Interviewer: The target is the bacterial large ribosomal subunit protein uL18: MIKSVSRNKIRTKRRLRLRKKVLGNAESPRLSIFKSLKYIYIQAIDDAVGNTIVSLTTAAKSFQSENSGLKSFANKDAAKALGTQFAAVLKEKKITRARFDRSGYKYHGTVKELADAIREGGIEV

The starting binder is a nanobody, numbered sequentially along its chain: QVQLVESGGGLVQAGGSLRLSCAASGFTSGMSLFHWYRQAPGKEREWVAAIMPIVGSTHYADSVKGRFTISRDNAKNTVYLQMNSLKPEDTAVYYCNVEIMVPGESHYEYWGQGTQVTVSS

Predicted starting complex, target first:
Amino acid sequence: MIKSVSRNKIRTKRRLRLRKKVLGNAESPRLSIFKSLKYIYIQAIDDAVGNTIVSLTTAAKSFQSENSGLKSFANKDAAKALGTQFAAVLKEKKITRARFDRSGYKYHGTVKELADAIREGGIEV
Amino acid sequence: QVQLVESGGGLVQAGGSLRLSCAASGFTSGMSLFHWYRQAPGKEREWVAAIMPIVGSTHYADSVKGRFTISRDNAKNTVYLQMNSLKPEDTAVYYCNVEIMVPGESHYEYWGQGTQVTVSS
Repeated sequence: MIKSVSRNKIRTKRRLRLRKKVLGNAESPRLSIFKSLKYIYIQAIDDAVGNTIVSLTTAAKSFQSENSGLKSFANKDAAKALGTQFAAVLKEKKITRARFDRSGYKYHGTVKELADAIREGGIEV
Repeated sequence: QVQLVESGGGLVQAGGSLRLSCAASGFTSGMSLFHWYRQAPGKEREWVAAIMPIVGSTHYADSVKGRFTISRDNAKNTVYLQMNSLKPEDTAVYYCNVEIMVPGESHYEYWGQGTQVTVSS
């Protein structure tokens, strides 16, 4: 419908098509993220077997109860809290290295805050 | 206009299974993130599961992990919730939700009208 939307859409499709997949394994899983309107989602994926090793989201009641002071579950503060928890869970599973997959997002703001929190938690990303 | 139609609800005994469907129509483009929510009588609506626009990326509430499986058929624009080992506590109206994202543009959200799931002891 809108011409400007079509141009931006075409560029985005080309980037996704041309971008090589970031691949992970059990030792260095792929961190896949998604930022929704209300929540942030993250998974650590072993691409060799197609298995999710760890998943967390700010949508879970357990996360929200432990972080009841947050004003939003999709902002930078939520990303920091999620990243800190995610790093702890990864370390529990003896995982200290990971490959960050931006999943089509620009590396700044909430996405960067999440990645930085994971690094601060001791994960080599 | 985006429309979501849930189906597959019903009455089932504890330990049984149901498969919910959410048929989506009316989108032209964009990436779609689907959620299942549920609302029991007298309680707040709660998030149950999500499936990311990228195949194979799923998330679950702790209360349903291992029992429920969310999946999608992109050719049919349909999302499913396979519910196994059902408990009376799973009794609720289940709602489908979609967020449609056009990169570099607007981010839209739509809700279905819900389908009732009743689990008897």

All structures and binding effects here come from computation rather than measurement.

In the binder's CDR1, L33 packs against target F34 and Y41. Does L33→I weaken the interaction?

Designer: Yes, the predicted interaction weakens sharply, and no reliable pose emerges. Isoleucine is just as hydrophobic but branches next to the backbone, so its shape probably suits these aromatic rings poorly.

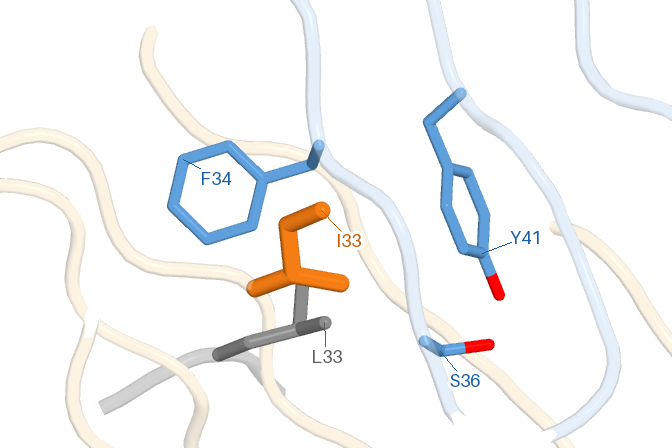
L33→I near target F34, S36 and Y41, with the old side chain gray, the new one orange and target residues blue. The close-ups each come from a single predicted structure, whose polar contacts are dashed; only those that persist from model to model count as bonds in the text.

Interviewer: In CDR2, H59 lies against target Y41 and S55. Is the H59→Y variant a poorer binder?

Designer: No, it is predicted to bind better and becomes the baseline. Y59 contacts target Y41, I42 and Q43, and its longer side chain may cover that strand more fully. The pose also shifts: binder Y37 gains a hydrogen bond to target Y39 and binder E46 a salt bridge to target K61, while binder L33 and E99 lose some packing.

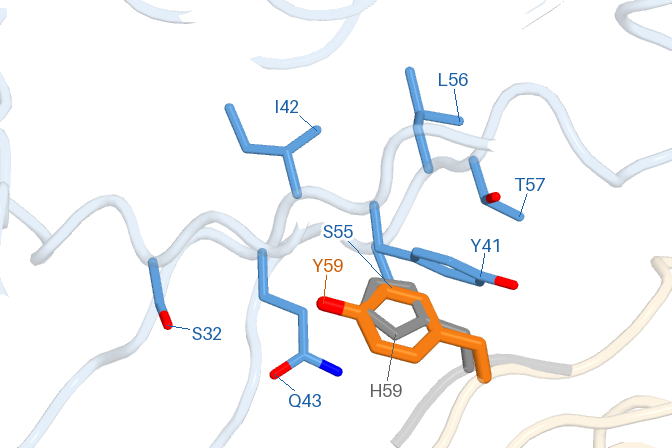
H59→Y amid target Y41, I42, Q43 and S55.

Interviewer: In CDR3, M101 grazes target F34 and H107 rests on target L37. Does M101→V/H107→M push affinity up or down?

Designer: Neither direction, the prediction suggests, so the baseline stays. M107 still rests on L37, V101 brushes target N8, and in the shifted pose binder L33 leaves target Y41. These two positions seem fairly tolerant.

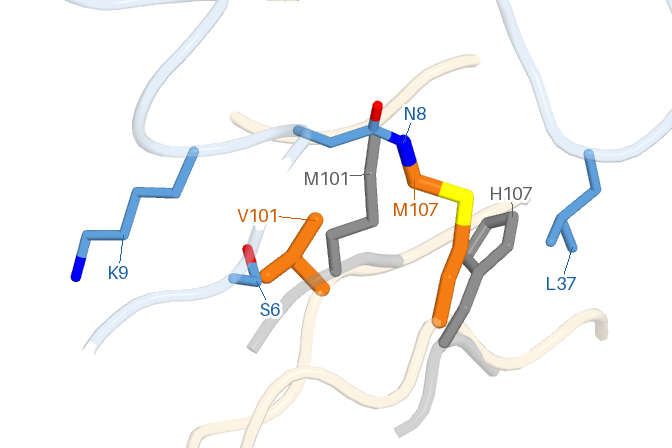
M101→V/H107→M near target N8 and L37, with the old binder laid onto the new pose.

Interviewer: In the baseline, L33 touches target Y41 and H107 touches target L37. Rate L33→N/H107→F as a modification.

Designer: Most likely very harmful, with no dependable pose predicted. I suspect polar asparagine is a poor partner for the tyrosine ring, but the two mutations can't be separated.

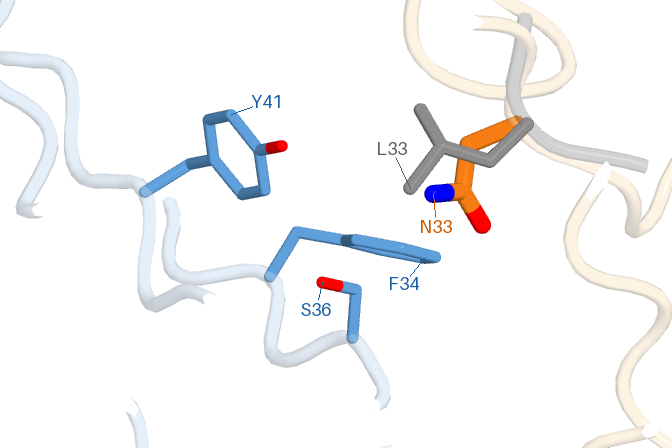
L33→N beside target F34, S36 and Y41.

Interviewer: H35 in CDR1 hydrogen-bonds to target Y41, and Y59 packs along target Y41 to Q43. Is H35→V/Y59→V a weaker or stronger partner?

Designer: Weaker, it appears from the model. V35 cannot make that side-chain hydrogen bond and hardly reaches Y41, while V59 contacts target Y41, S55 and T57. The shifted pose brings a few contacts but loses others, including hydrogen bonds to target Y39 and Q43. Either mutation could be responsible.

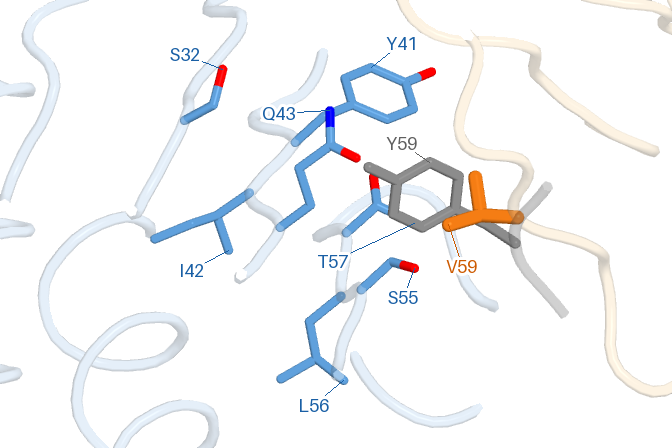
Y59→V among target Y41, I42, Q43, S55 and T57.

Interviewer: Would you expect L33→F, replacing the leucine against target Y41, to loosen the binder's hold?

Designer: No, the predicted hold tightens, and this is the new baseline. F33 lies against target F34, K35 and S36, so a broad, flat ring probably fills this spot better. Binder Y59 also reaches target T57, and binder E99 gains a hydrogen bond to the backbone of target K38.

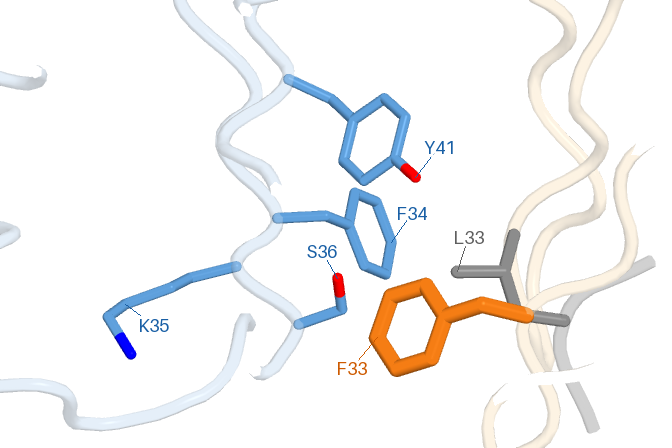
L33→F with target F34, K35, S36 and Y41.

Interviewer: F33 now covers target F34 to S36, and M52 in CDR2 packs against target F34 and Y41. Does F33→L/M52→N weaken the interaction?

Designer: Yes, greatly, in the prediction, which settles on no trustworthy pose. Leucine was workable at 33 earlier, so putting a short, polar asparagine against two aromatic rings may add to the damage. No variant tests M52→N alone, though.

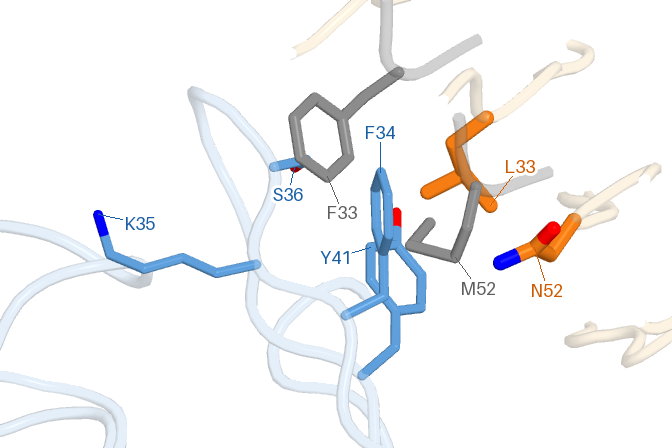
F33→L/M52→N near target F34, K35, S36 and Y41.

Interviewer: Y59 spans target Y41, I42, Q43 and T57. Is Y59→M a poorer binder than the baseline?

Designer: Yes, a far poorer one by prediction, with no convincing placement on the target. Flexible methionine presumably cannot replace the rigid, flat surface of tyrosine.

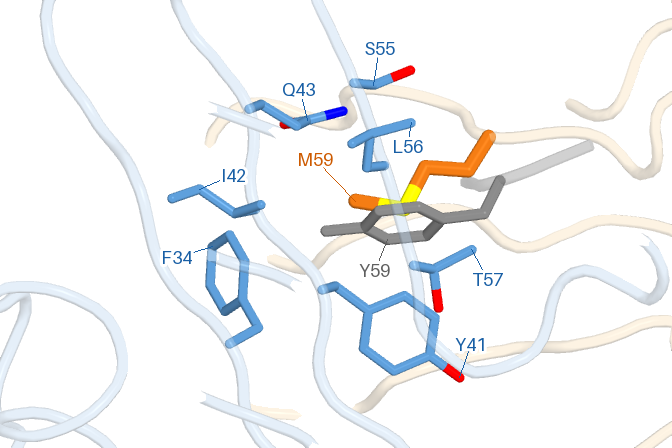
Y59→M against target Y41, I42, Q43 and T57.

Interviewer: I54 in CDR2 only brushes target Y105, and Y108 in CDR3 has no lasting target contact. I'd welcome your opinion on whether I54→G/Y108→E moves affinity up or down.

Designer: Up, as computed, and both mutations join the baseline. Neither new residue touches the target consistently, so contacts don't explain the gain. Glycine might relax the loop, or glutamate might suit a positively charged target, but both are guesses.

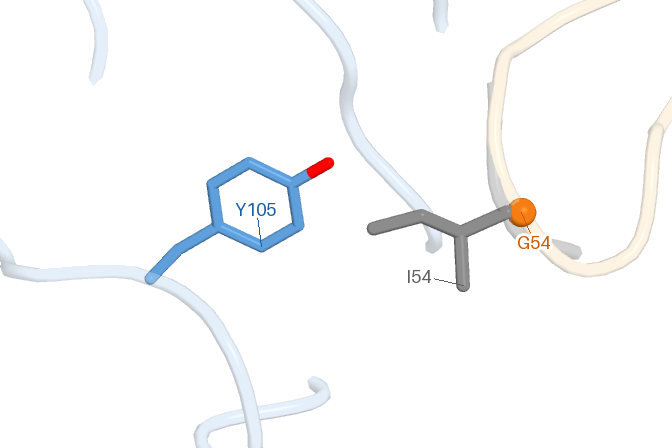
I54→G near target Y105.

Interviewer: In this baseline, F33 contacts target F34, K35, S36 and Y41. How would you rate F33→I?

Designer: Very harmful, most likely, going by the prediction. I33 keeps F34 and S36 but loses K35 and Y41. Isoleucine has now fared badly against both leucine and phenylalanine, suggesting that shape and reach matter here beyond hydrophobicity.

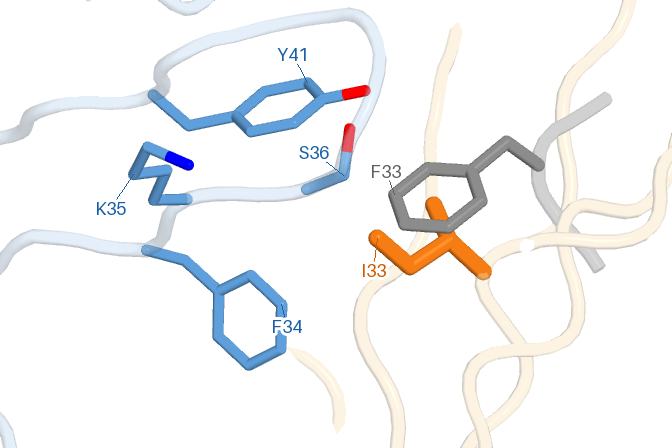
F33→I beside target F34, K35, S36 and Y41.

Interviewer: Y59 still sits on target Y41, I42, Q43 and T57. Does Y59→W make a weaker or stronger partner?

Designer: A much weaker one in the model. Yet W59 keeps all those contacts, adds target F34 and hydrogen-bonds to the backbone of target L56. The contacts don't account for the loss; perhaps the larger ring fits only with strain.

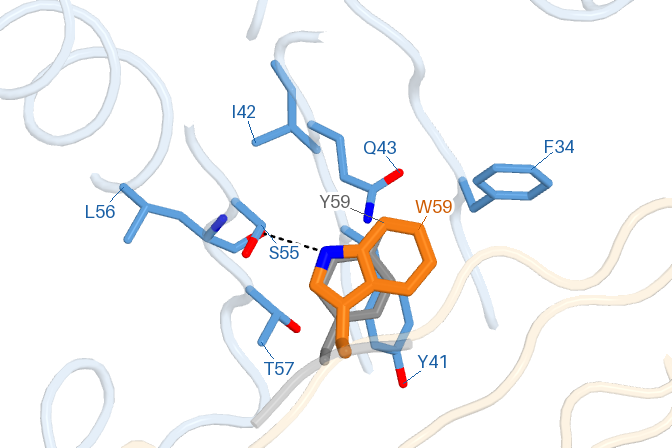
Y59→W among target F34, Y41, I42, Q43, L56 and T57.

Interviewer: A50 in CDR2 packs against target Y41. Would A50→V loosen the hold?

Designer: Yes, the predicted hold loosens considerably. V50 still touches Y41, but binder Y37 loses its hydrogen bond to target Y39. There is probably little room here, so the extra bulk disturbs nearby contacts.

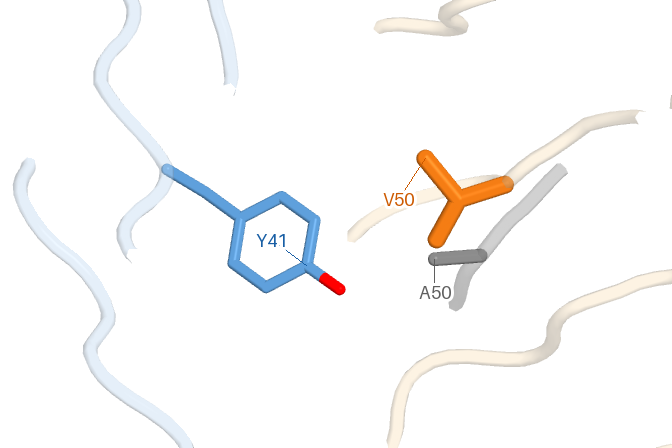
A50→V next to target Y41.

Interviewer: P53, also in CDR2, rests on target F34. Does P53→I weaken the interaction?

Designer: Yes, it is predicted to weaken it greatly. I53 makes no stable target contact, binder V55 moves onto F34 instead, and binder Y59 loses target I42. Proline's constrained backbone may hold the loop in the shape this surface needs.

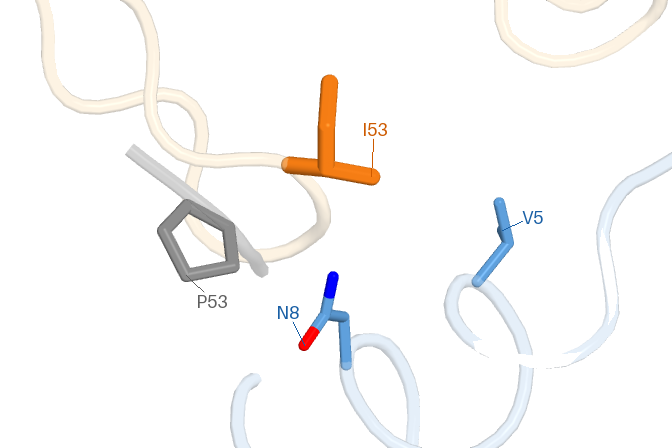
P53→I with target V5 and N8, the old binder laid onto the new pose.

Interviewer: Y59→H restores the starting residue where tyrosine contacts target Y41, I42, Q43 and T57. Is that variant a poorer binder?

Designer: Yes, it is expected to be far poorer. H59 keeps Y41 and Q43 and hydrogen-bonds to target S55, but gives up I42 and T57. That bond apparently does not make up for the smaller ring's lost coverage.

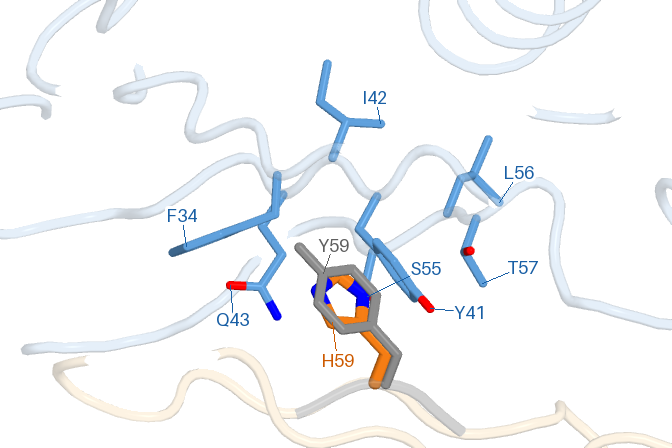
Y59→H amid target Y41, I42, Q43, S55 and T57.

Interviewer: E99 in CDR3 hydrogen-bonds to target S36 and the backbone of target K38, and packs against that lysine. Y59 keeps its contacts with target Y41 to Q43 and T57. Does Y59→W/E99→I push affinity up or down?

Designer: Far down in the prediction, with no reliable pose. Isoleucine cannot make glutamate's side-chain hydrogen bonds, but Y59→W was already very damaging alone, so the cost of E99→I is uncertain.

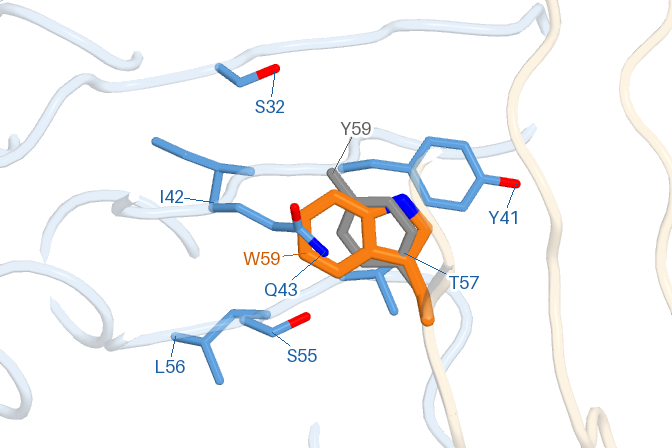
Y59→W near target Y41, I42, Q43 and T57, with the variant laid onto the earlier design's pose.

Interviewer: Which design comes out best overall?

Designer: The one carrying L33→F/I54→G/H59→Y/Y108→E, which is predicted to bind far better than the start, with a confidently modelled interface: QVQLVESGGGLVQAGGSLRLSCAASGFTSGMSFFHWYRQAPGKEREWVAAIMPGVGSTYYADSVKGRFTISRDNAKNTVYLQMNSLKPEDTAVYYCNVEIMVPGESHEEYWGQGTQVTVSS

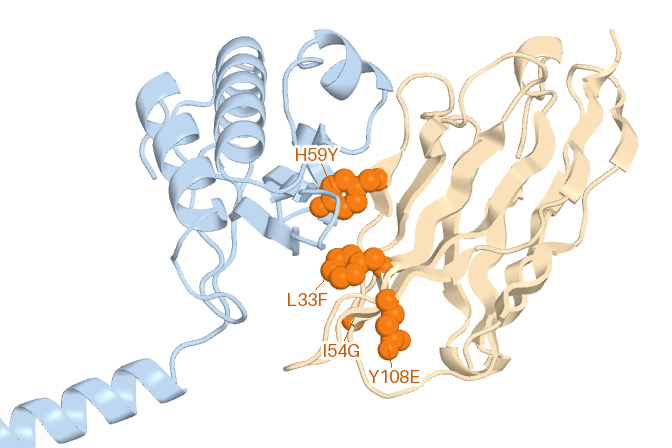
The final complex, with the target pale blue, the binder pale orange and the side chains that differ from the start as orange spheres.

Interviewer: What does this target want from a binder?

Designer: The predictions favor closely fitted packing around target F34 and Y41. On the binder, that means phenylalanine at 33, tyrosine at 59, a small alanine at 50 and proline at 53. Hydrophobic M52 and hydrogen-bonding H35 also look worth keeping, though each was changed only alongside another mutation.

Around that core, binder Y37 hydrogen-bonds to target Y39, binder W47 packs on target T57, A59 and A60, and binder E99 and E109 make polar contacts with target K38. Positions 101 and 107 appear more forgiving, and G54 with E108 helps as a pair for unclear reasons.

The predictions argue against isoleucine at 33 or 53, valine at 50, and methionine, histidine or tryptophan at 59. At these positions, they favor a matching shape over added bulk or an extra hydrogen bond.